Sequence variants of a minibinder designed against a Strongyloididae TANGO2 homolog

The target was the Transport and Golgi organization protein 2 (TANGO2) homolog from Strongyloididae, possibly a single domain of it. Its site consisted mostly of loops and combined nonpolar surfaces with charged patches.

Target sequence: MCVTFFYFSKSKDGGKYKLILINNRDEFLDRKTLSASWMDGVLCGRDLKDKARGTWLGVTSTVDGTFKLSNILSVTSKKEMNKLNAISRGEIVINYLKKDLPPQVYCNEIEKIINEYNGFTLITMEKKKGKDIECYLLSTKMSPNIKTIKYTEGIYGIGNSGLDESYKKVSKGKELFSKFINDKIKKDSFNLSEDDIINECLQILKDNQKCLPDPIMEKLLEYQPITPFSSLFIAPEPSIRYGTRTHTVIIVDNNDRVTFFETTAGNINSNLDDIKWIESKYTFQL

Starting minibinder, 66 residues: MRRYLQLVPDPDGELLPDGERRRLRPVEPTKQILVEYIDFLESLLADTPEDYADAERRLAAVRAER

Predicted starting complex, target first:
């Protein structure tokens, strides 16, 4: 059960930061994953089980200084709704990041064939040099119609329930993230270092409070316990070996400097109480 | 750190006015609970034919348990 929280603003609003995006990737520990690296002009972690070397979250910078970001989250449904012959979602993010297409155009192309996919929510961002960030979302679960939507500047939280409703843990994470943004990022009395910002974001992503009851999650799992999935951080469990594997923090400051921080579970075959987390940090100027 | 797949109302927990118990306690998950979790995780995560085959292998392993 993945989560993404993000804040973006216009340069003219006087803030120190244009974007702060944070993400948890939850997955089976046995699913091989490559730590974030630059490959073919794209900075992301990579799903090694996917033959396309797909990703859930990545960034790129083009030759003309254009910044691109994309993130995909699955949308949960009951098993009988699975499309066994669906097109893989694994390439959607990579294809956006490698193509020279605006986010709205790319999302509109995916929209035309959206019924060929299993459920997802797609986030696409673009920042041209000297321009504000543009953000577009597309979800297989949204009202009144499935349609690419432009998001305005603000604070957002996205999980695995589409755009119409939020799991309780997503609502809590958005509250924690909104408080951090409003109290410590927007207020000039706090002059946090970048490392302080990353650490505050990691504390949000590592929150282990169980957010119960959750009526939306209960409908998917019926009478079975939802407790293992009801926190932002999902501790892995020996029987299923599923949990939070990767934390990502992406920052674009007011000088158009990008920081991409990732920490990921490195040694997945060892004792679950002794998982070694590997940090990667990349910085580049747009 | 203790991790639990299945929690039930603790009969020793405080009874709230609506008849619910304030506290949960862990129990061993049944095969049915494990099957339902694998089905849920398949719906959440599976994307390719190999992913569906992995889910079937996990289901078979749970059903073979003694």
């Amino acid at each position: 059960m993945c989560v993404t929280f993000f804040y973006f603003s216009k340069s003219k609003d006087g803030g120190k930061y244009k974007l702060i995006l944070i993400n948890n990737r939850d997955e089976f520990l046995d699913r091989k994953t490559l730590s974030a690296s630059w490959m073919d002009g794209v900075l992301c972690g990579r799903d090694l089980k996917d033959k396309a070397r797909g990703t859930w979250l990545g960034v790129t910078s083009t030759v003309d200084g254009t910044f691109k970001l994309s993130n995909i989250l699955s949308v949960t449904s009951k098993k009988e709704m699975n499309k066994l012959n669906a097109i893989s979602r694994g390439e959607i993010v990579i294809n956006y990041l490698k193509k020279d297409l605006p986010p709205q155009v790319y999302c509109n192309e995916i929209e035309k064939i959206i019924n060929e996919y299993n459920g997802f929510t797609l986030i696409t961002m673009e920042k041209k040099k000297g321009k504000d960030i543009e953000c577009y979302l597309l979800s297989t679960k949204m009202s009144p119609n499935i349609k690419t939507i432009k998001y305005t500047e603000g604070i957002y939280g996205i999980g695995n329930s589409g755009l119409d409703e939020s799991y309780k843990k997503v609502s809590k994470g958005k509250e924690l993230f909104s408080k951090f943004i409003n109290d410590k990022i927007k207020k000039d009395s706090f002059n946090l270092s970048e490392d302080d910002i990353i650490n505050e974001c990691l504390q949000i992503l590592k929150d282990n409070q169980k957010c119960l009851p959750d009526p939306i999650m209960e409908k998917l799992l019926e009478y079975q316990p939802i407790t293992p999935f009801s926190s932002l951080f999902i501790a892995p469990e020996p029987s299923i070996r599923y949990g939070t594997r990767t934390h990502t923090v992406i920052i674009v400051d007011n000088n158009d400097r990008v920081t991409f921080f990732e920490t990921t579970a490195g040694n997945i075959n060892s004792n679950l109480d002794d998982i070694k987390w590997i940090e990667s940090k990349y910085t580049f100027q747009l | 750190m203790r991790r639990y797949l299945q929690l039930v109302p603790d009969p020793d927990g405080e009874l709230l006015p609506d008849g619910e118990r304030r506290r949960l306690r862990p129990v061993e998950p049944t095969k049915q609970i494990l099957v339902e979790y694998i089905d849920f995780l398949e719906s959440l995560l599976a994307d390719t034919p190999e992913d569906y085959a992995d889910a079937e292998r996990r289901l078979a392993a749970v059903r073979a348990e003694r």

All structures and binding outcomes here came from prediction, not measurement. Each trial applied a mutation to the incumbent, the best design so far, and was judged against it.

Trial 1 introduced L41Y into the binder's first helix, where leucine had rested against target Phe28, Phe229 and Tyr242. The mutation was predicted to be harmful and was dropped. The variant could not be placed reliably on the target. Tyrosine may have been too bulky or too polar for this aromatic pocket.

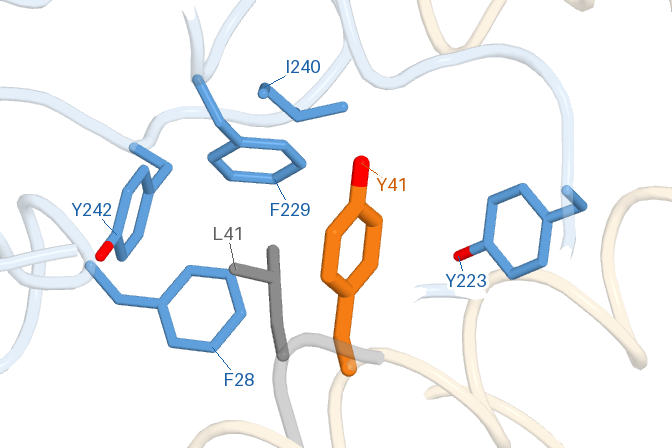
L41Y is shown with target Phe28, Tyr223, Phe229, Ile240 and Tyr242, with the old side chain gray, the new one orange and target residues blue. Only one of the repeated predictions is pictured each time, with dashes for its possible hydrogen bonds; the text counts only contacts that most of the models share.

Trial 2 made A46K in the loop between the binder's helices, where the alanine backbone had hydrogen-bonded to target Arg89. By the model, the variant was less likely to bind, so alanine stayed. Its pose was uncertain, but a long, positive side chain plausibly suited this basic part of the target poorly.

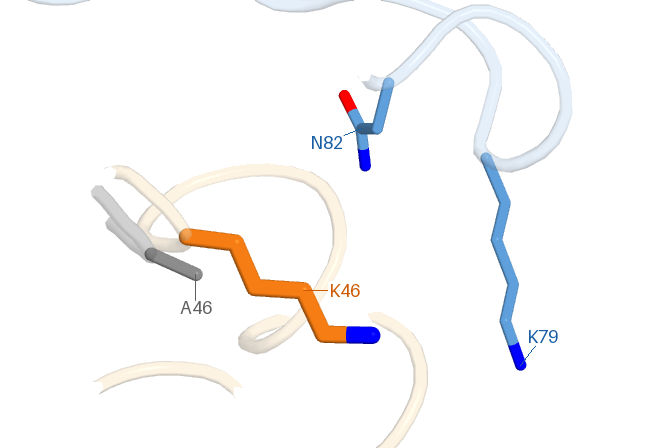
A46K is shown with target Lys79 and Asn82.

In trial 3, M1H replaced the binder's first residue, which had only grazed target Ala235 and Asp273. Predicted binding was essentially unchanged, and the incumbent stood. Histidine brushed Asp273 alone, while binder Arg21 gained contact with target Pro213. The terminus appeared to contribute little.

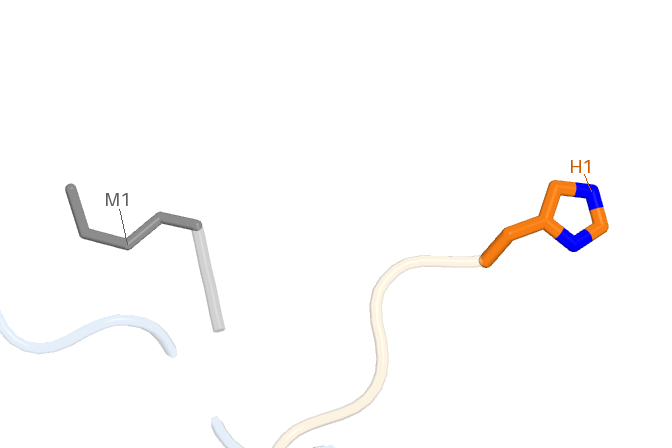
M1H is shown with the old binder laid onto the new pose and no target residue near enough to draw.

Trial 4 tested D54E in the binder's second helix, where aspartate had formed a salt bridge with target Lys49. The mutation was predicted to be harmless but offered no gain, and it was not kept. Glutamate preserved the bridge, which probably explained the tolerance, although it lay near the like charge of target Asp30.

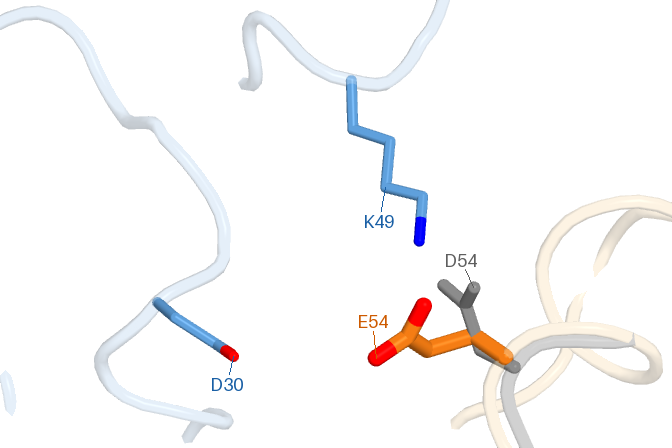
D54E is shown with target Asp30 and Lys49.

Trial 5, L41D, returned to the binder leucine lodged among target Phe28, Phe229 and Tyr242. The model judged binding less likely, and leucine was retained. No dependable pose emerged. Burying a carboxylate among aromatic rings would be expected to cost it hydration without supplying an opposite charge.

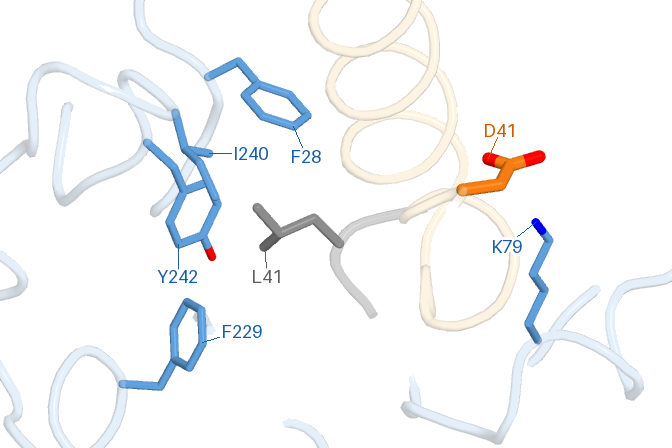
L41D is laid onto the earlier design's pose, with target Phe28, Lys79, Phe229, Ile240 and Tyr242.

Trial 6 placed E65R near the binder's C terminus, where glutamate had made no consistent target contact. The mutation was predicted to be helpful, and the variant became the incumbent. Arginine hydrogen-bonded to both the backbone and side chain of target Ser239, while binder Arg3 stopped packing against target Glu237. Arginine's reach and hydrogen-bond donors may have given the tail an attachment point.

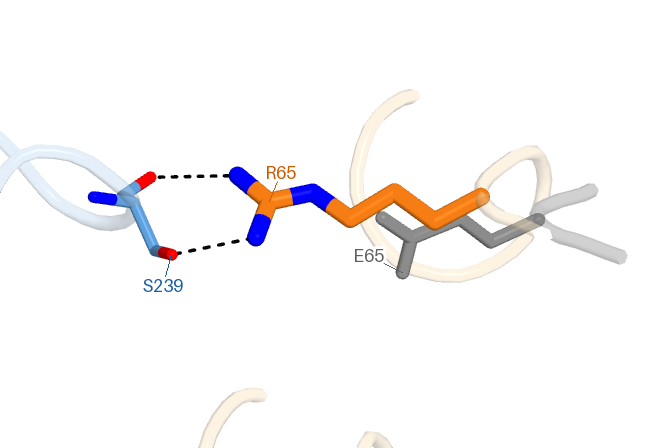
E65R is shown with target Ser239.

In trial 7, R58L replaced an arginine in the binder's second helix that had lain against target Phe28 and paired with target Asp30. Binding became far less likely, by the model, and the variant was discarded. It had no reliable pose. Leucine could offer a nonpolar surface but no salt bridge, suggesting that the charge or reach of arginine mattered.

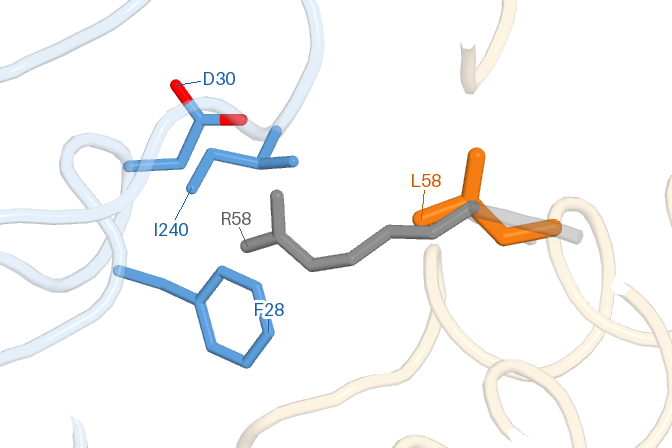
R58L is shown with target Phe28, Asp30 and Ile240.

Trial 8 made D47K in the loop joining the binder's helices. Aspartate had packed against target Ser88 and Arg89, hydrogen-bonded to Ser88 and the backbones of Arg89 and Gly90, and formed a salt bridge with Arg89. The mutation was predicted to be very harmful and was rejected. The complex could not be modelled with confidence. Lysine presumably disrupted this network and set a positive charge against the arginine.

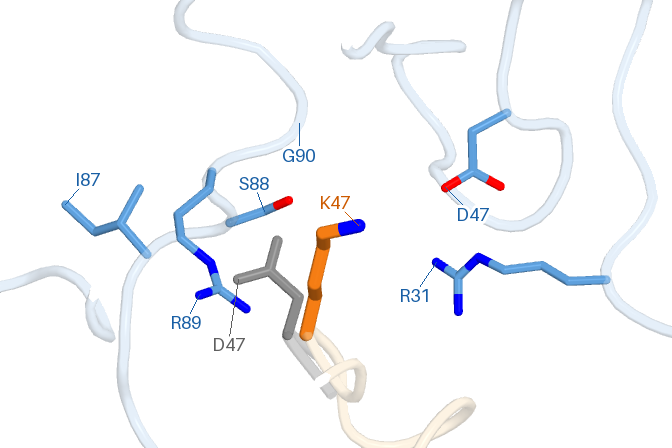
Binder D47K is shown with target Arg31, Asp47, Ile87, Ser88, Arg89 and Gly90.

Trial 9 introduced R22Y into the binder's third strand, where arginine had lacked a stable partner on the target. By the model, this variant was far more likely to bind, and it became the incumbent, carrying R22Y/E65R. The new tyrosine packed against target Tyr223, and binder Tyr4 gained contacts with target Pro225, Thr227 and Pro228. Binder Arg3 lost target Leu272 and Asp273, and binder Leu5 lost Pro228. The aromatic contact may have helped seat the binder's strands along this target loop.

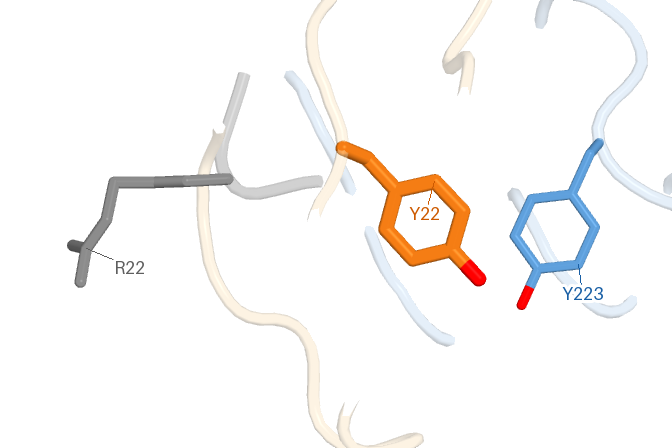
R22Y is shown with target Tyr223, the old binder laid onto the new pose.

Trial 10, I33V, shortened a side chain in the binder's first helix that had touched target Pro225. The model predicted harm, and isoleucine stayed. Valine contacted target Gln224 and Pro225, and binder Tyr37 reached target Leu221, but binder Asp18 and Tyr22 both lost target Tyr223. The smaller residue may have shifted how the binder sat on that loop.

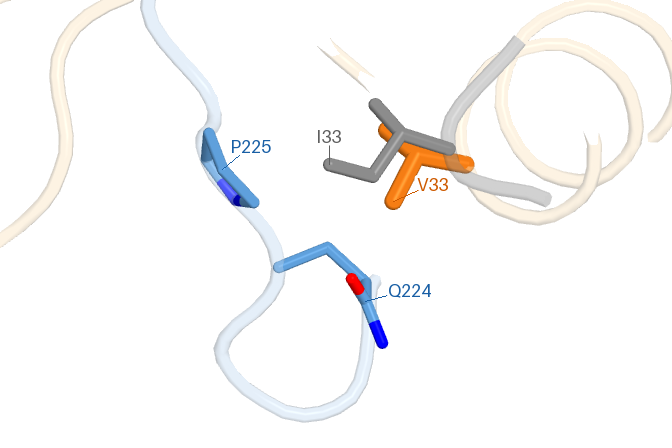
I33V is shown with target Gln224 and Pro225.

Trial 11 tested L44Q in the binder's first helix. Leucine had packed against target Met1, Ser74, Thr76 and Asn160, with its backbone hydrogen-bonded to target Ser74 and Arg89. The variant was far less likely to bind, by the model, and was set aside. Glutamine kept only Met1, Thr76 and the Arg89 bond, and contacts around the binder's first strand rearranged. A flexible, polar amide probably filled this pocket less well.

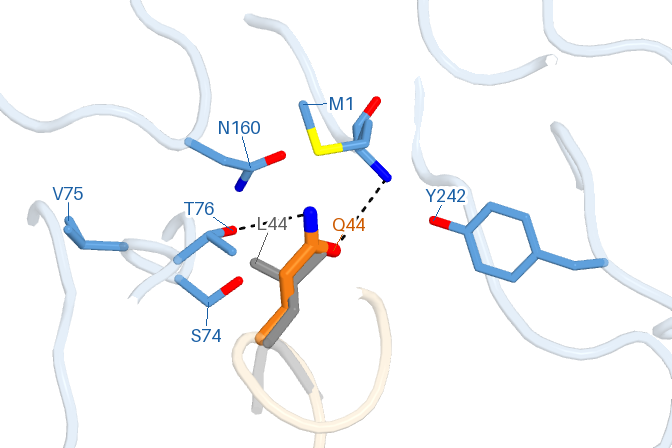
L44Q is shown with target Met1, Ser74, Val75, Thr76, Asn160 and Tyr242.

In trial 12, D51W replaced an aspartate in the binder's second helix that had formed salt bridges with target Arg31 and Lys49. The predicted harm was large, and the incumbent stood. No trustworthy pose was obtained. Loss of the charge, the bulk of tryptophan, or both could have been responsible.

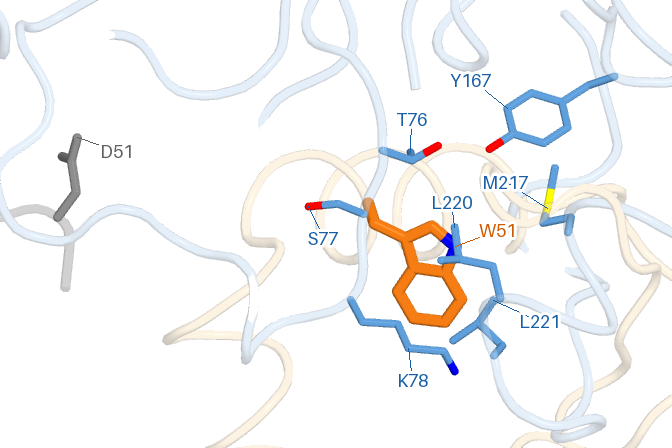
D51W is laid onto the earlier design's pose, with target Thr76, Ser77, Lys78, Tyr167, Met217, Leu220 and Leu221.

Trial 13, L44Y, revisited the binder leucine that contacted target Met1, Ser74, Thr76 and Asn160. The variant was about as likely to bind, by the model, and was not adopted. Tyrosine lost Asn160 but kept the other packing and both backbone bonds, adding hydrogen bonds to target Tyr242 and the Met1 backbone. Elsewhere, binder Asp18 lost its bond to target Tyr223. The pocket seemed to accept a polar tip on a largely nonpolar side chain.

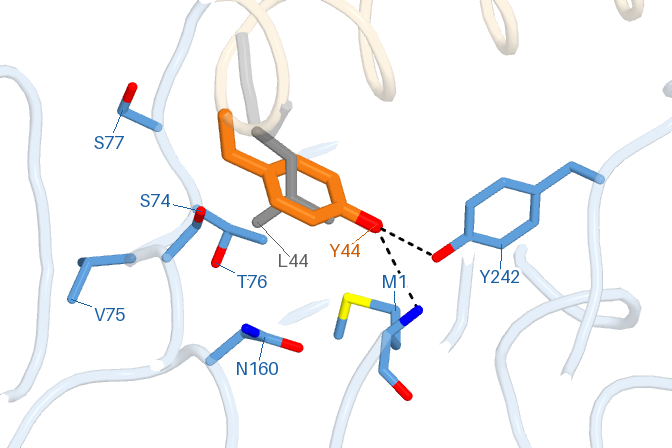
L44Y is shown with target Met1, Ser74, Val75, Thr76, Ser77, Asn160 and Tyr242.

Trial 14 applied D54A to the binder aspartate paired with target Lys49. The mutation was predicted to be very harmful and was dropped. Alanine made no lasting target contact, and among other shifts, binder Tyr4 lost target Pro225 and Thr227. Because glutamate had been tolerated, the negative charge was probably what this position needed.

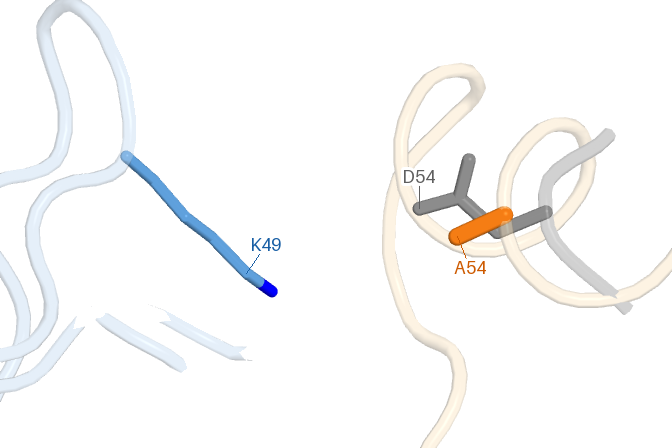
D54A is shown with target Lys49.

Trial 15 made Q6L in the binder's first strand, where glutamine had hydrogen-bonded to the backbone of target Tyr223 and touched target Pro225. Binding was less likely, by the model, so glutamine remained. Leucine contacted target Pro225 and Ile226, while binder Tyr4 and Leu5 exchanged some partners. Its side chain could not form the hydrogen bond, which may have held the strand in position.

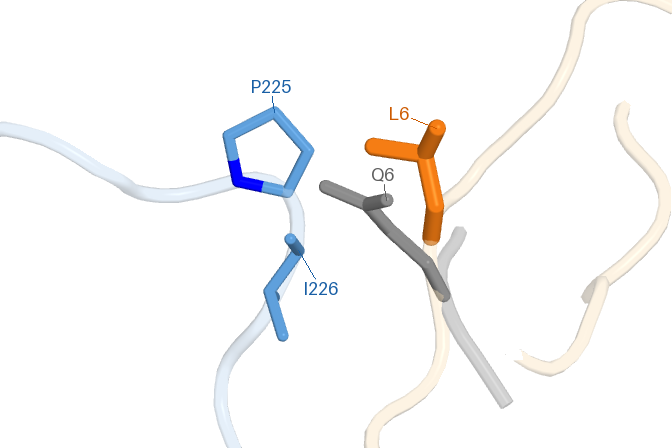
Q6L is shown with target Pro225 and Ile226, the old binder laid onto the new pose.

In trial 16, L34Y replaced a leucine in the binder's first helix that had rested on target Ser239 and Ile240. Predicted to be helpful, the mutation joined R22Y/E65R in a new incumbent. Tyrosine touched the same residues, while binder Ile33 gained target Gln224 and binder Val27 lost target Pro225. The ring may have covered the surface more fully, but the contacts did not clearly explain the gain.

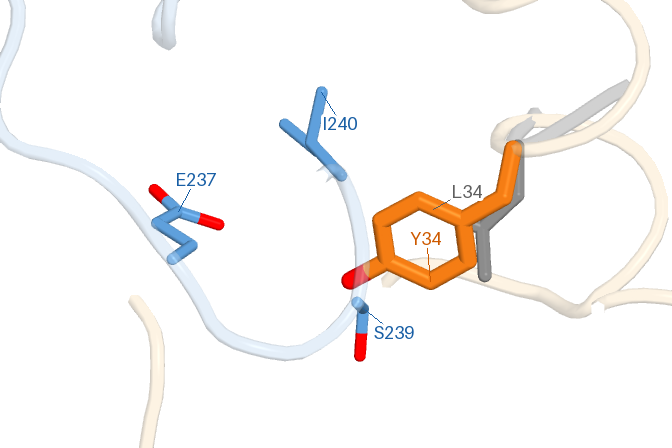
L34Y is shown with target Glu237, Ser239 and Ile240.

Trial 17 repeated L41Y on this incumbent, whose leucine still sat against target Phe28, Phe229 and Tyr242. The model found the variant far less likely to bind, and it was rejected. Again no pose was reliable, suggesting that the intervening mutations had not made the pocket receptive to tyrosine.

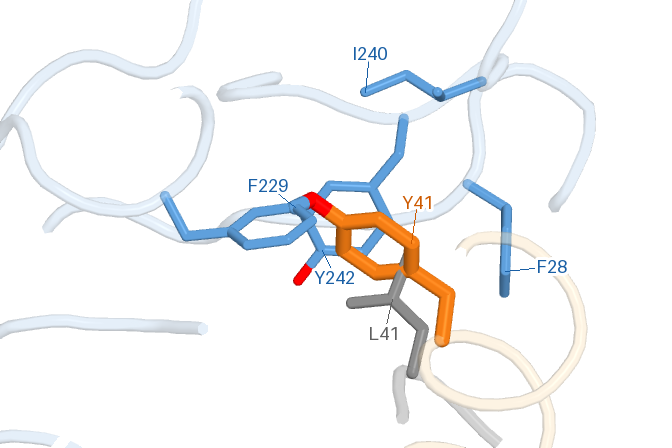
L41Y is shown with target Phe28, Phe229, Ile240 and Tyr242.

The best design overall was that of trial 16, R22Y/L34Y/E65R. By the model, it was far more likely to bind than the starting design, and its interface was predicted with confidence.

Final sequence: MRRYLQLVPDPDGELLPDGERYRLRPVEPTKQIYVEYIDFLESLLADTPEDYADAERRLAAVRARR

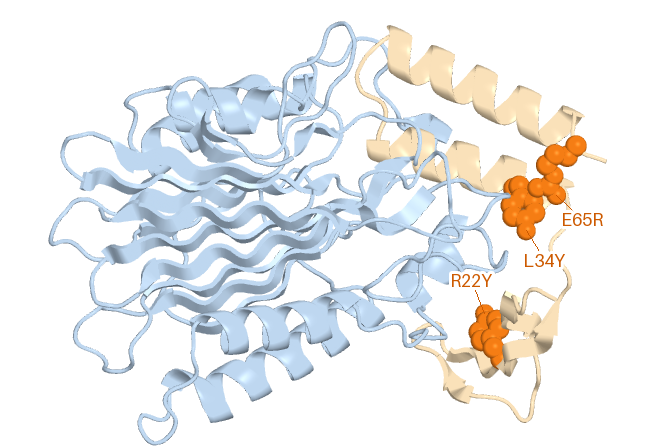
The final complex is shown with the target pale blue, the binder pale orange and side chains that differ from the start as orange spheres.

Taken together, the predictions favored a nonpolar core on the binder's first helix. Position 41 preferred leucine against target Phe28, Phe229 and Tyr242, position 44 accepted leucine or tyrosine, and position 33 preferred isoleucine to valine. Binder Tyr37, Phe40 and Leu45 also lined this core but were not varied. Beside it, the predictions favored complementary charges: binder Asp47 at target Arg89, binder Asp51 at target Arg31, either acidic residue at position 54 facing target Lys49, and binder Arg58 at target Asp30.

At the margins, the model favored binder Tyr22 against target Tyr223, which gave the largest gain, and binder Gln6 bonded to that residue's backbone. It also favored binder Tyr34 and Arg65 at target Ser239, although Arg65 retained only a packing contact in the final complex. The changes it disfavored were tyrosine or aspartate at binder position 41, glutamine at 44, lysine at 46, leucine at 6, and removal or reversal of the paired charges at 47, 51, 54 and 58.